# Side-chain substitutions in a nanobody against a frog caspase domain

The target was the caspase family p20 domain-containing protein from Eleutherodactylus coqui.

Target sequence: MDYPEKGLCVIINMEEFSKGLDRREGSDCDVKSIEGVFEIIGFTVKVLTDETCPELLNSLKKVAEEDHSKRSCFVCVIMSHGKEGKFFCSDNKSFEDDKLFDLFNGKNCRSLVGKPKVFFLQVI

Starting nanobody (numbered sequentially, not by an antibody scheme): QVQLQESGGGLVQAGGSLRLSCAASRSLDNALFLNWYRQPPGMQRELVATIDSSDNTYYADSVKGRFTISRDRARNTVYLQMNSLKPEDTGVYYCNALIGNLRSRSLGPYWGQGTQVTVSS

In silico complex, binder last:
């Protein structure tokens, strides 16, 4: 491996919603289980819990602005309610999958250019 | 959807061996990670072993050198060979699949129902 660090795994977990959507029971246990897999493989794991769509966008922009030059890849796990092409934040607003992908593309995240970017989209 | 079913648990004396199996209802060829977890009595579920899509294996420190994860792609089955068992290995063992798909809404994690392993002193 040419890089000293495996990379970040960002887990986005929406368990509680302000209205209209059912609480995702047991999601914290699923998060801990997934976190364990990525930690044992060598990832640094960050968990974002119950953010609103504006909060999530800001958090993801900060992740994309980090210097990933010493990292081999990037992983993002989405655990929320959703529909085709989008998932919901804790404020019941939708976040489009393509917007998530675009935050980490070669234009918006240069230190991940040419590196694997893997997105796991769990929706219920 | 993928359904996972563990088997092979039971009662065994310390120093003994068991082989756990996890049968999948369909192909796991697109799984990025296949995992074994355990839940000791009164404790949280903990990761035991992982095998990735390239068959690289990873183990918790507490089981390194004693446990081996493997898979049979033709039979859609994941195994956990557990040797030199200790009472501390007692718990419910679960298999788990993380299937990678950029646009899928049914990514997982997929969990089995668990199989009890009891190691007596």
């Amino acid at each position: 491996m040419d890089y000293p660090e495996k990379g970040l795994c960002v887990i986005i977990n929406m368990e509680e919603f302000s209205k209209g959507l059912d609480r995702r029971e047991g999601s914290d246990c699923d998060v801990k289980s997934i976190e364990g897999v990525f930690e044992i493989i060598g990832f640094t794991v960050k968990v974002l819990t119950d953010e609103t769509c504006p909060e999530l966008l800001n958090s993801l922009k900060k992740v994309a602005e980090e210097d990933h030059s010493k990292r081999s890849c990037f992983v993002c796990v989405i655990m929320s309610h959703g529909k085709e092409g989008k998932f919901f934040c804790s404020d019941n607003k939708s976040f489009e999958d393509d917007k998530l992908f675009d935050l980490f593309n070669g234009k918006n995240c240069r230190s991940l250019v040419g590196k694997p970017k893997v997105f796991f989209l769990q929706v219920i | 959807q993928v359904q996972l079913q563990e088997s092979g648990g039971g009662l065994v004396q310390a120093g003994g061996s068991l082989r756990l199996s996890c049968a999948a209802s369909r192909s796991l060829d697109n799984a990025l990670f296949l995992n074994w977890y355990r839940q000791p009595p009164g404790m949280q579920r903990e990761l035991v072993a992982t095998i990735d899509s390239s068959d690289n294996t990873y183990y918790a420190d507490s089981v390194k050198g004693r446990f081996t994860i493997s898979r049979d792609r033709a039979r859609n089955t994941v195994y956990l060979q557990m040797n030199s068992l200790k009472p501390e290995d007692t718990g419910v063992y679960y298999c788990n699949a993380l299937i990678g798909n950029l646009r899928s809404r049914s990514l997982g994690p997929y969990w089995g129902q668990g199989t009890q392993v009891t190691v007596s002193s």

The structures and outcomes below were all predicted by computation, and none was measured in an experiment.

## 1. Phe33 to Tyr

The first mutant changed Phe33 to Tyr in the binder's CDR1, where the original ring lay against Val37, Phe38 and Ile41 of a target helix. This substitution seemed, in the prediction, to help binding, and the mutant became the reference, the best design so far.

The tyrosine kept the target's Phe38 and Ile41, gave up Val37 and reached Phe120 on a strand. Its hydroxyl made no evident hydrogen bond, so the benefit may have come from how the ring settled.

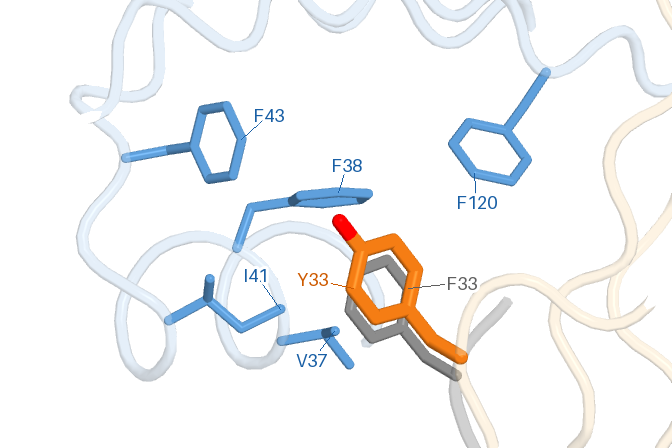
Binder Phe33 to Tyr, with the old side chain gray, the new one orange, and target Val37, Phe38, Ile41, Phe43 and Phe120 blue. These views use one predicted model apiece and draw its polar contacts as dashes; the description keeps to bonds found in a majority of the models.

## 2. Tyr58 to Val

In the binder's CDR2, Tyr58 rested on the target's Ile40 and Ile41. Changing it to Val was predicted to be a step back from the reference, which was kept.

The mutant could not be placed on the target with confidence, so its contacts were unknown. Valine, though hydrophobic, was probably too short to cover the isoleucines as the ring had.

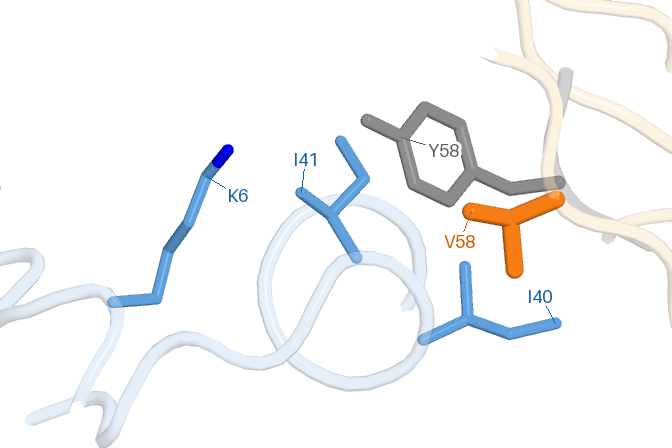
Binder Tyr58 to Val, with target Lys6, Ile40 and Ile41.

## 3. Arg105 to Val

Arg105, in the binder's CDR3, was changed to Val. The arginine had formed a salt bridge with the target's Asp97, hydrogen-bonded to the backbone of Lys83 and Lys86, and touched Leu121. Placed in the reference, the substitution shifted predicted binding unfavorably and was dropped.

Valine retained only the contact with Leu121, while the binder's Tyr33 regained target Val37. Losing the long, charged side chain and its polar interactions was the likely cost.

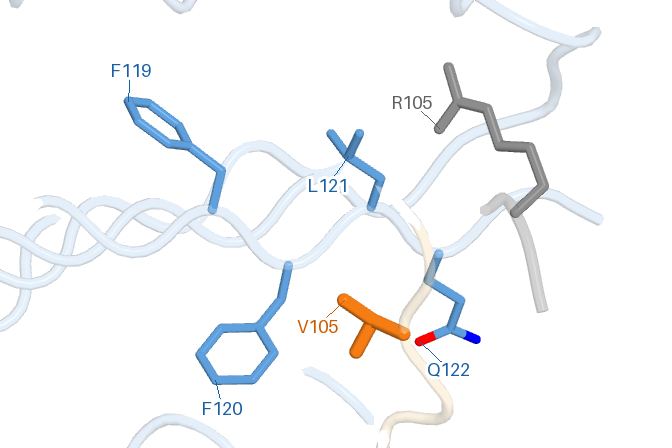
Binder Arg105 to Val, the old binder overlaid on the new pose, with target Phe119, Phe120, Leu121 and Gln122.

## 4. Gly108 to Tyr

This mutant changed Gly108 to Tyr at a CDR3 position that only grazed the target's Leu121 and Gln122. Given this substitution, the binder was expected to bind far better, and it became the reference.

The ring lay against target Gln122, and the pose shifted. The binder's Tyr33 exchanged target Phe38 for Val37, its Tyr37 hydrogen-bonded to the backbone of Lys32, and its Leu47 reached Gly36, while its Leu98 lost Phe38 and Phe120. Tyrosine probably added packing surface and restrained a loop that glycine had left flexible, although the rearrangement made the cause hard to isolate.

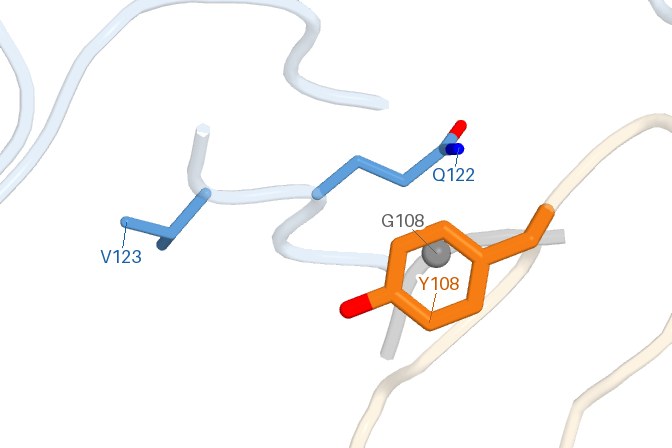
Binder Gly108 to Tyr, with target Gln122 and Val123.

## 5. Ser106 to Thr

The binder's Ser106, also in CDR3, made only glancing contact with the target's Phe120. Compared with the reference, Ser106 to Thr produced roughly equivalent predicted binding, and serine stayed.

Threonine touched Phe120 just as lightly. Its extra methyl group apparently found nothing to fill and nothing to obstruct.

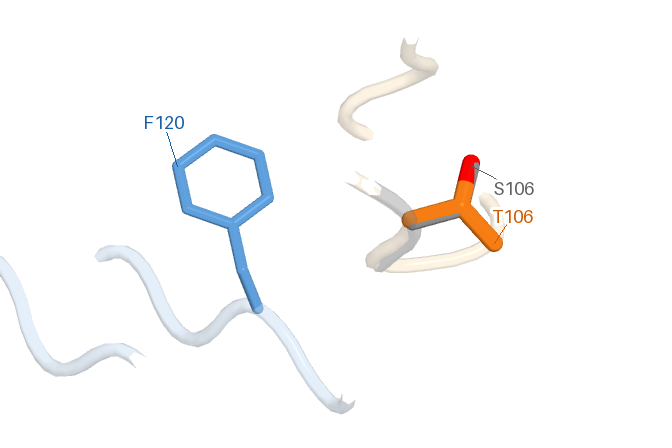
Binder Ser106 to Thr, with target Phe120.

## 6. Tyr33 to Ile

The binder's Tyr33, now resting on the target's Val37 and Ile41, was changed to Ile. Predicted affinity declined from that of the reference, so tyrosine was retained.

Isoleucine touched the same residues, but other contacts moved. Binder Thr50, Ser106 and Leu107 engaged target Ile40, Gln122 and Val123, respectively. Binder Tyr37 and Asn96 lost their hydrogen bonds to target Lys32 and Ser33, and binder Leu47 left Gly36. A broad aromatic ring may have seated the binder on the helix better than a branched side chain could.

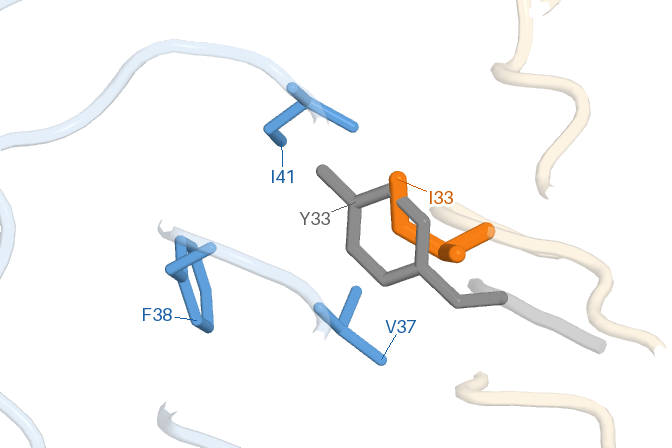
Binder Tyr33 to Ile, with target Val37, Phe38 and Ile41.

## 7. Leu98 to Thr

Leu98, in the binder's CDR3, sat against Ile34 and Val37 of the target helix. Changing it to Thr appeared to hurt modelled binding severely, and the reference stood.

Threonine scarcely reached Val37. The binder's Leu107 picked up target Val77, but its Tyr37 lost the hydrogen bond to Lys32. A shorter, more polar side chain probably left this hydrophobic patch poorly filled.

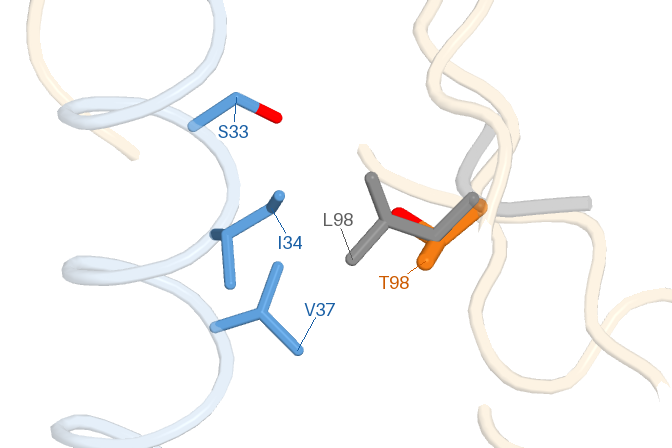
Binder Leu98 to Thr, with target Ser33, Ile34 and Val37.

## 8. Thr50 to Asp

The binder's Thr50, in CDR2, only brushed the target's Val37 and Ile40. Thr50 to Asp was predicted to be a large regression from the reference and was not kept.

No reliable pose emerged. Aspartate would plausibly have put a negative charge beside nonpolar side chains, shedding water without gaining a partner. Even a residue with little contact could thus be sensitive to substitution.

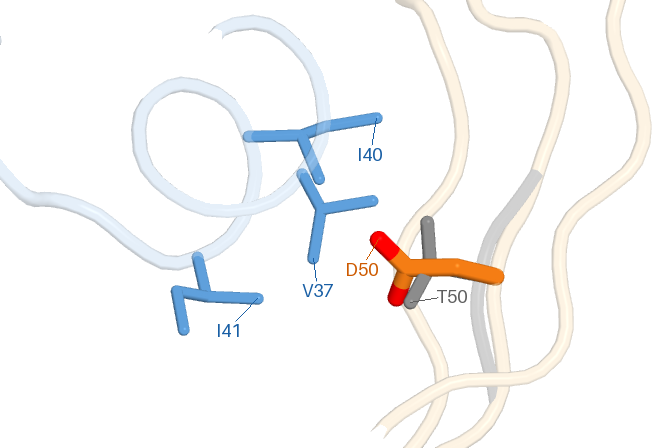
Binder Thr50 to Asp, the mutant overlaid on the earlier design's pose, with target Val37, Ile40 and Ile41.

## 9. Leu107 to Val

Leu107 of the binder's CDR3 lay between the target's helical Ile34 and strand residue Phe120. When introduced into the reference, Leu107 to Val moved computed binding sharply for the worse, so leucine remained.

Valine kept Phe120 and made a hydrogen bond through its backbone to Gln122, but no longer reached Ile34. The binder's Arg105 also lost target Phe119. The site seemed to depend on leucine's particular length and shape.

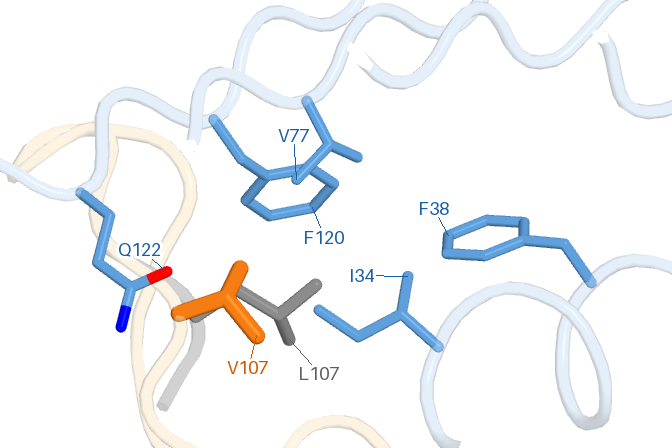
Binder Leu107 to Val, with target Ile34, Phe38, Val77, Phe120 and Gln122.

## 10. Pro109 to Met

The binder's Pro109, in CDR3, touched the target's Asp30 and was changed to Met. With this substitution the binder was predicted to bind better, and the mutant became the reference.

Methionine contacted both Asp30 and Ile34, and its backbone hydrogen-bonded to that of target Ile124. The binder's Ser106 gained packing and a hydrogen bond with Gln122, and its Tyr33 regained Phe38. The hydrogen bonds to target Lys32 and Ser33 from binder Tyr37 and Asn96 were lost, as was the contact of binder Leu98 with Ile34. Unlike proline, methionine has a backbone NH, which may have helped CDR3 pair with the target strand while the side chain covered the helix.

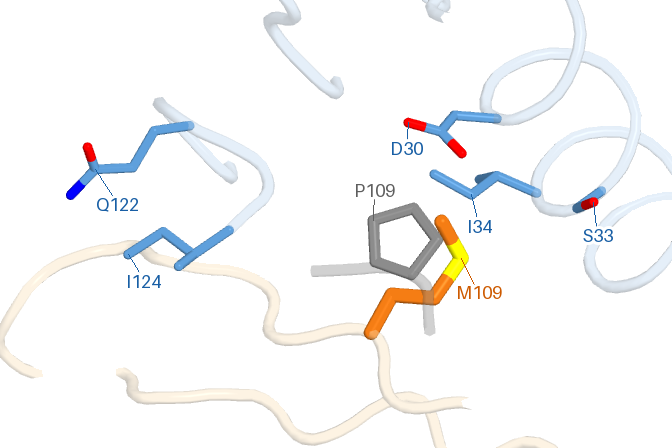
Binder Pro109 to Met, with target Asp30, Ser33, Ile34, Gln122 and Ile124.

## 11. Asn35 to Leu

Asn35, in the binder's CDR1, was barely in contact with the target's Val37. Relative to the reference, Asn35 to Leu gave much looser predicted binding and was discarded.

Leucine did pack against Val37, and binder Met109 gained target Val123. However, the binder's Leu32, Tyr33 and Leu98 lost target Phe120, Phe38 and Val37, respectively. The new hydrophobic side chain probably crowded neighbors that were already well placed.

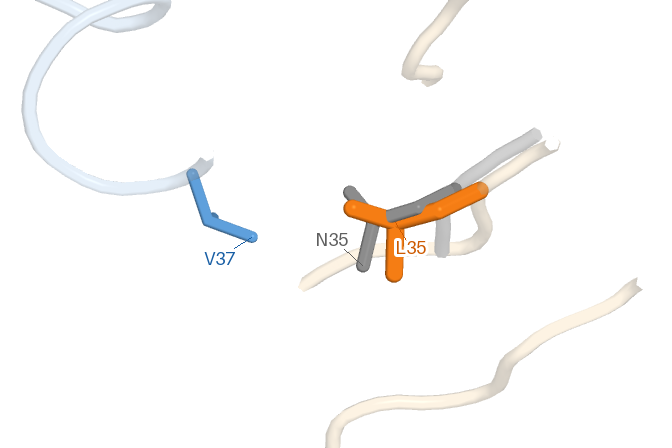
Binder Asn35 to Leu, with target Val37.

## 12. Leu107 to Tyr

By this stage the binder's Leu107 lay against the target's Phe120 and Val123, with backbone hydrogen bonds to the backbone of Gln122 and Ile124. On changing it to Tyr, predicted affinity fell far below that of the reference, which was kept.

Tyrosine retained Phe120 and the bond to Ile124, but lost Val123 and the bond to Gln122. Binder Leu98 also left target Val37, and binder Ser106 stopped packing on Gln122. Together with the valine mutant, this suggested a snug site that resisted both smaller and larger side chains.

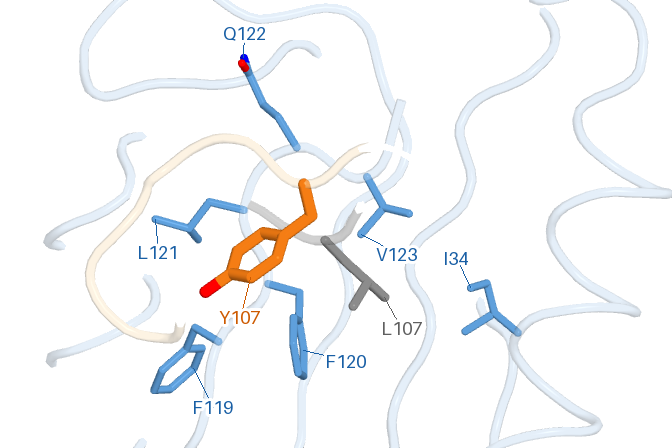
Binder Leu107 to Tyr, with target Ile34, Phe119, Phe120, Leu121, Gln122 and Val123.

## 13. Leu98 to Arg

The binder's Leu98, now touching the target's Val37, was changed to Arg. In the prediction this seemed to harm binding greatly, and the reference was unchanged.

The mutant's position on the target was too uncertain to read contacts from. Arginine probably brought a bulky, charged group into nonpolar surroundings, consistent with the site's earlier intolerance of polar threonine.

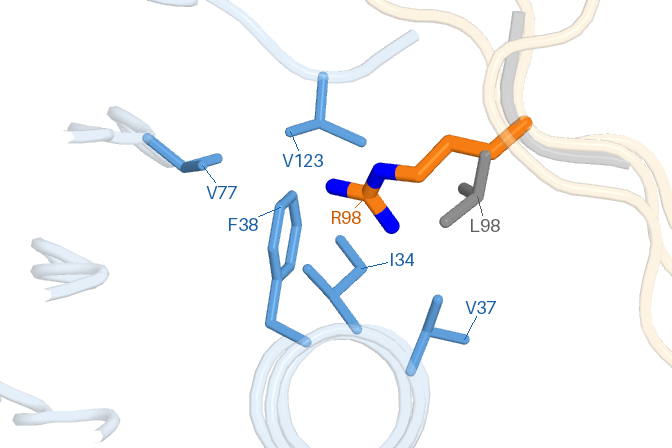
Binder Leu98 to Arg, the mutant overlaid on the earlier design's pose, with target Ile34, Val37, Phe38, Val77 and Val123.

## 14. Tyr59 to Gly

Tyr59, in the binder's CDR2, only skimmed the target's Ile40. Tyr59 to Gly registered essentially no change in predicted binding from the reference and was not adopted.

Glycine made similarly faint contact with Ile40. Unlike that of neighboring Tyr58, this ring apparently contributed little to the interface, though it might still matter to the nanobody's fold.

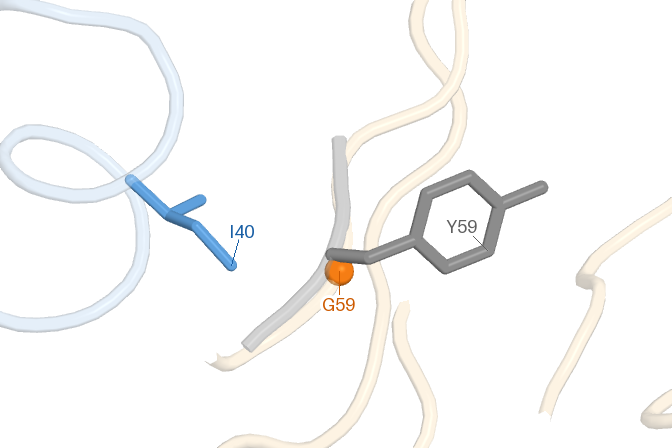
Binder Tyr59 to Gly, with target Ile40.

## 15. Leu98 to Met

This mutant changed the binder's Leu98, resting on target Val37, to Met. The substitution left modelled binding about where it was, so the reference kept leucine.

Methionine held Val37 and extended to Phe38, while binder Met109 lost target Asp30. Set beside threonine and arginine, this suggested that the position needed an uncharged, hydrophobic side chain of roughly leucine's size.

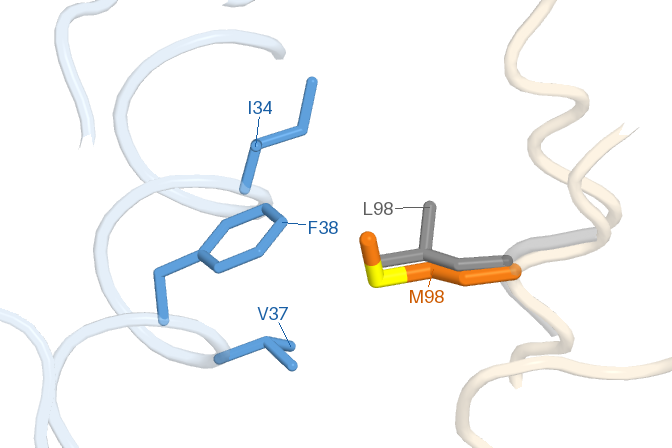
Binder Leu98 to Met, with target Ile34, Val37 and Phe38.

## 16. Tyr33 to Phe

The binder's Tyr33 now covered the target's Val37, Phe38 and Ile41, and Tyr33 to Phe restored the starting residue. The mutant was expected to bind much like the reference, and tyrosine was left in place.

Phenylalanine touched the same residues. The ring therefore seemed to matter more than the hydroxyl, and tyrosine's early advantage apparently did not persist once CDR3 had changed.

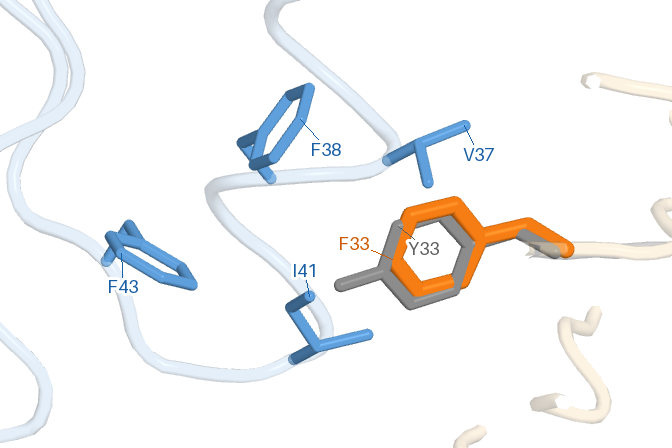
Binder Tyr33 to Phe, with target Val37, Phe38, Ile41 and Phe43.

## The best design and what the target favored

The best design came from mutant 10 and carried Phe33 to Tyr, Gly108 to Tyr and Pro109 to Met. It had a confidently modelled interface and was predicted to bind far better than the starting nanobody.

Final sequence: QVQLQESGGGLVQAGGSLRLSCAASRSLDNALYLNWYRQPPGMQRELVATIDSSDNTYYADSVKGRFTISRDRARNTVYLQMNSLKPEDTGVYYCNALIGNLRSRSLYMYWGQGTQVTVSS

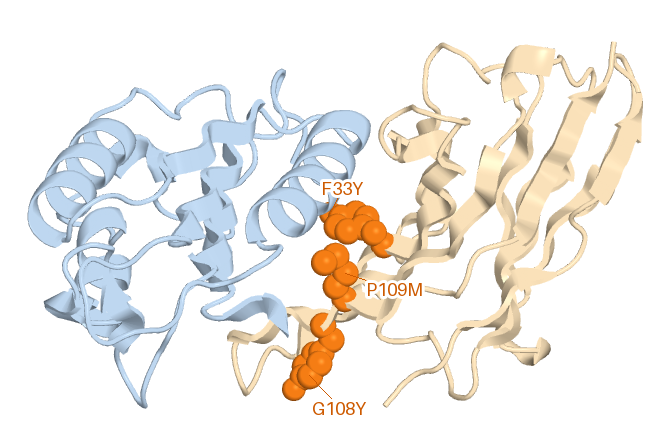
The whole final complex, with the target pale blue, the binder pale orange and the side chains that differ from the start as orange spheres.

The predictions favored a binder that covered the target helix from Asp30 to Ile41 with nonpolar side chains. That meant an aromatic residue at binder position 33 over Val37, Phe38 and Ile41, tyrosine at 58 over Ile40 and Ile41, and leucine or methionine at 98 against Val37. The binder's framework residues Tyr37, Leu47 and Trp111 also met this helix, and its Leu32 met Phe120, but none of these was varied.

They also favored a CDR3 running along target residues Phe120 to Ile124, with backbone hydrogen bonds from binder positions 105, 107 and 109. Leucine fitted best at 107, tyrosine was preferred to glycine at 108, where it finally rested on Ile124, and methionine to proline at 109. Arginine was preferred to valine at 105, although in the final model it lay against target Phe101 and Leu121 without its earlier salt bridge. Binder position 106 accepted serine or threonine, and 59 tolerated loss of its ring.

The predictions argued against charge at binder positions 50 and 98, smaller side chains at 33, 58 and 98, and either shrinking or enlarging Leu107. They also disfavored leucine at 35, where a new hydrophobic contact came at the expense of neighboring ones.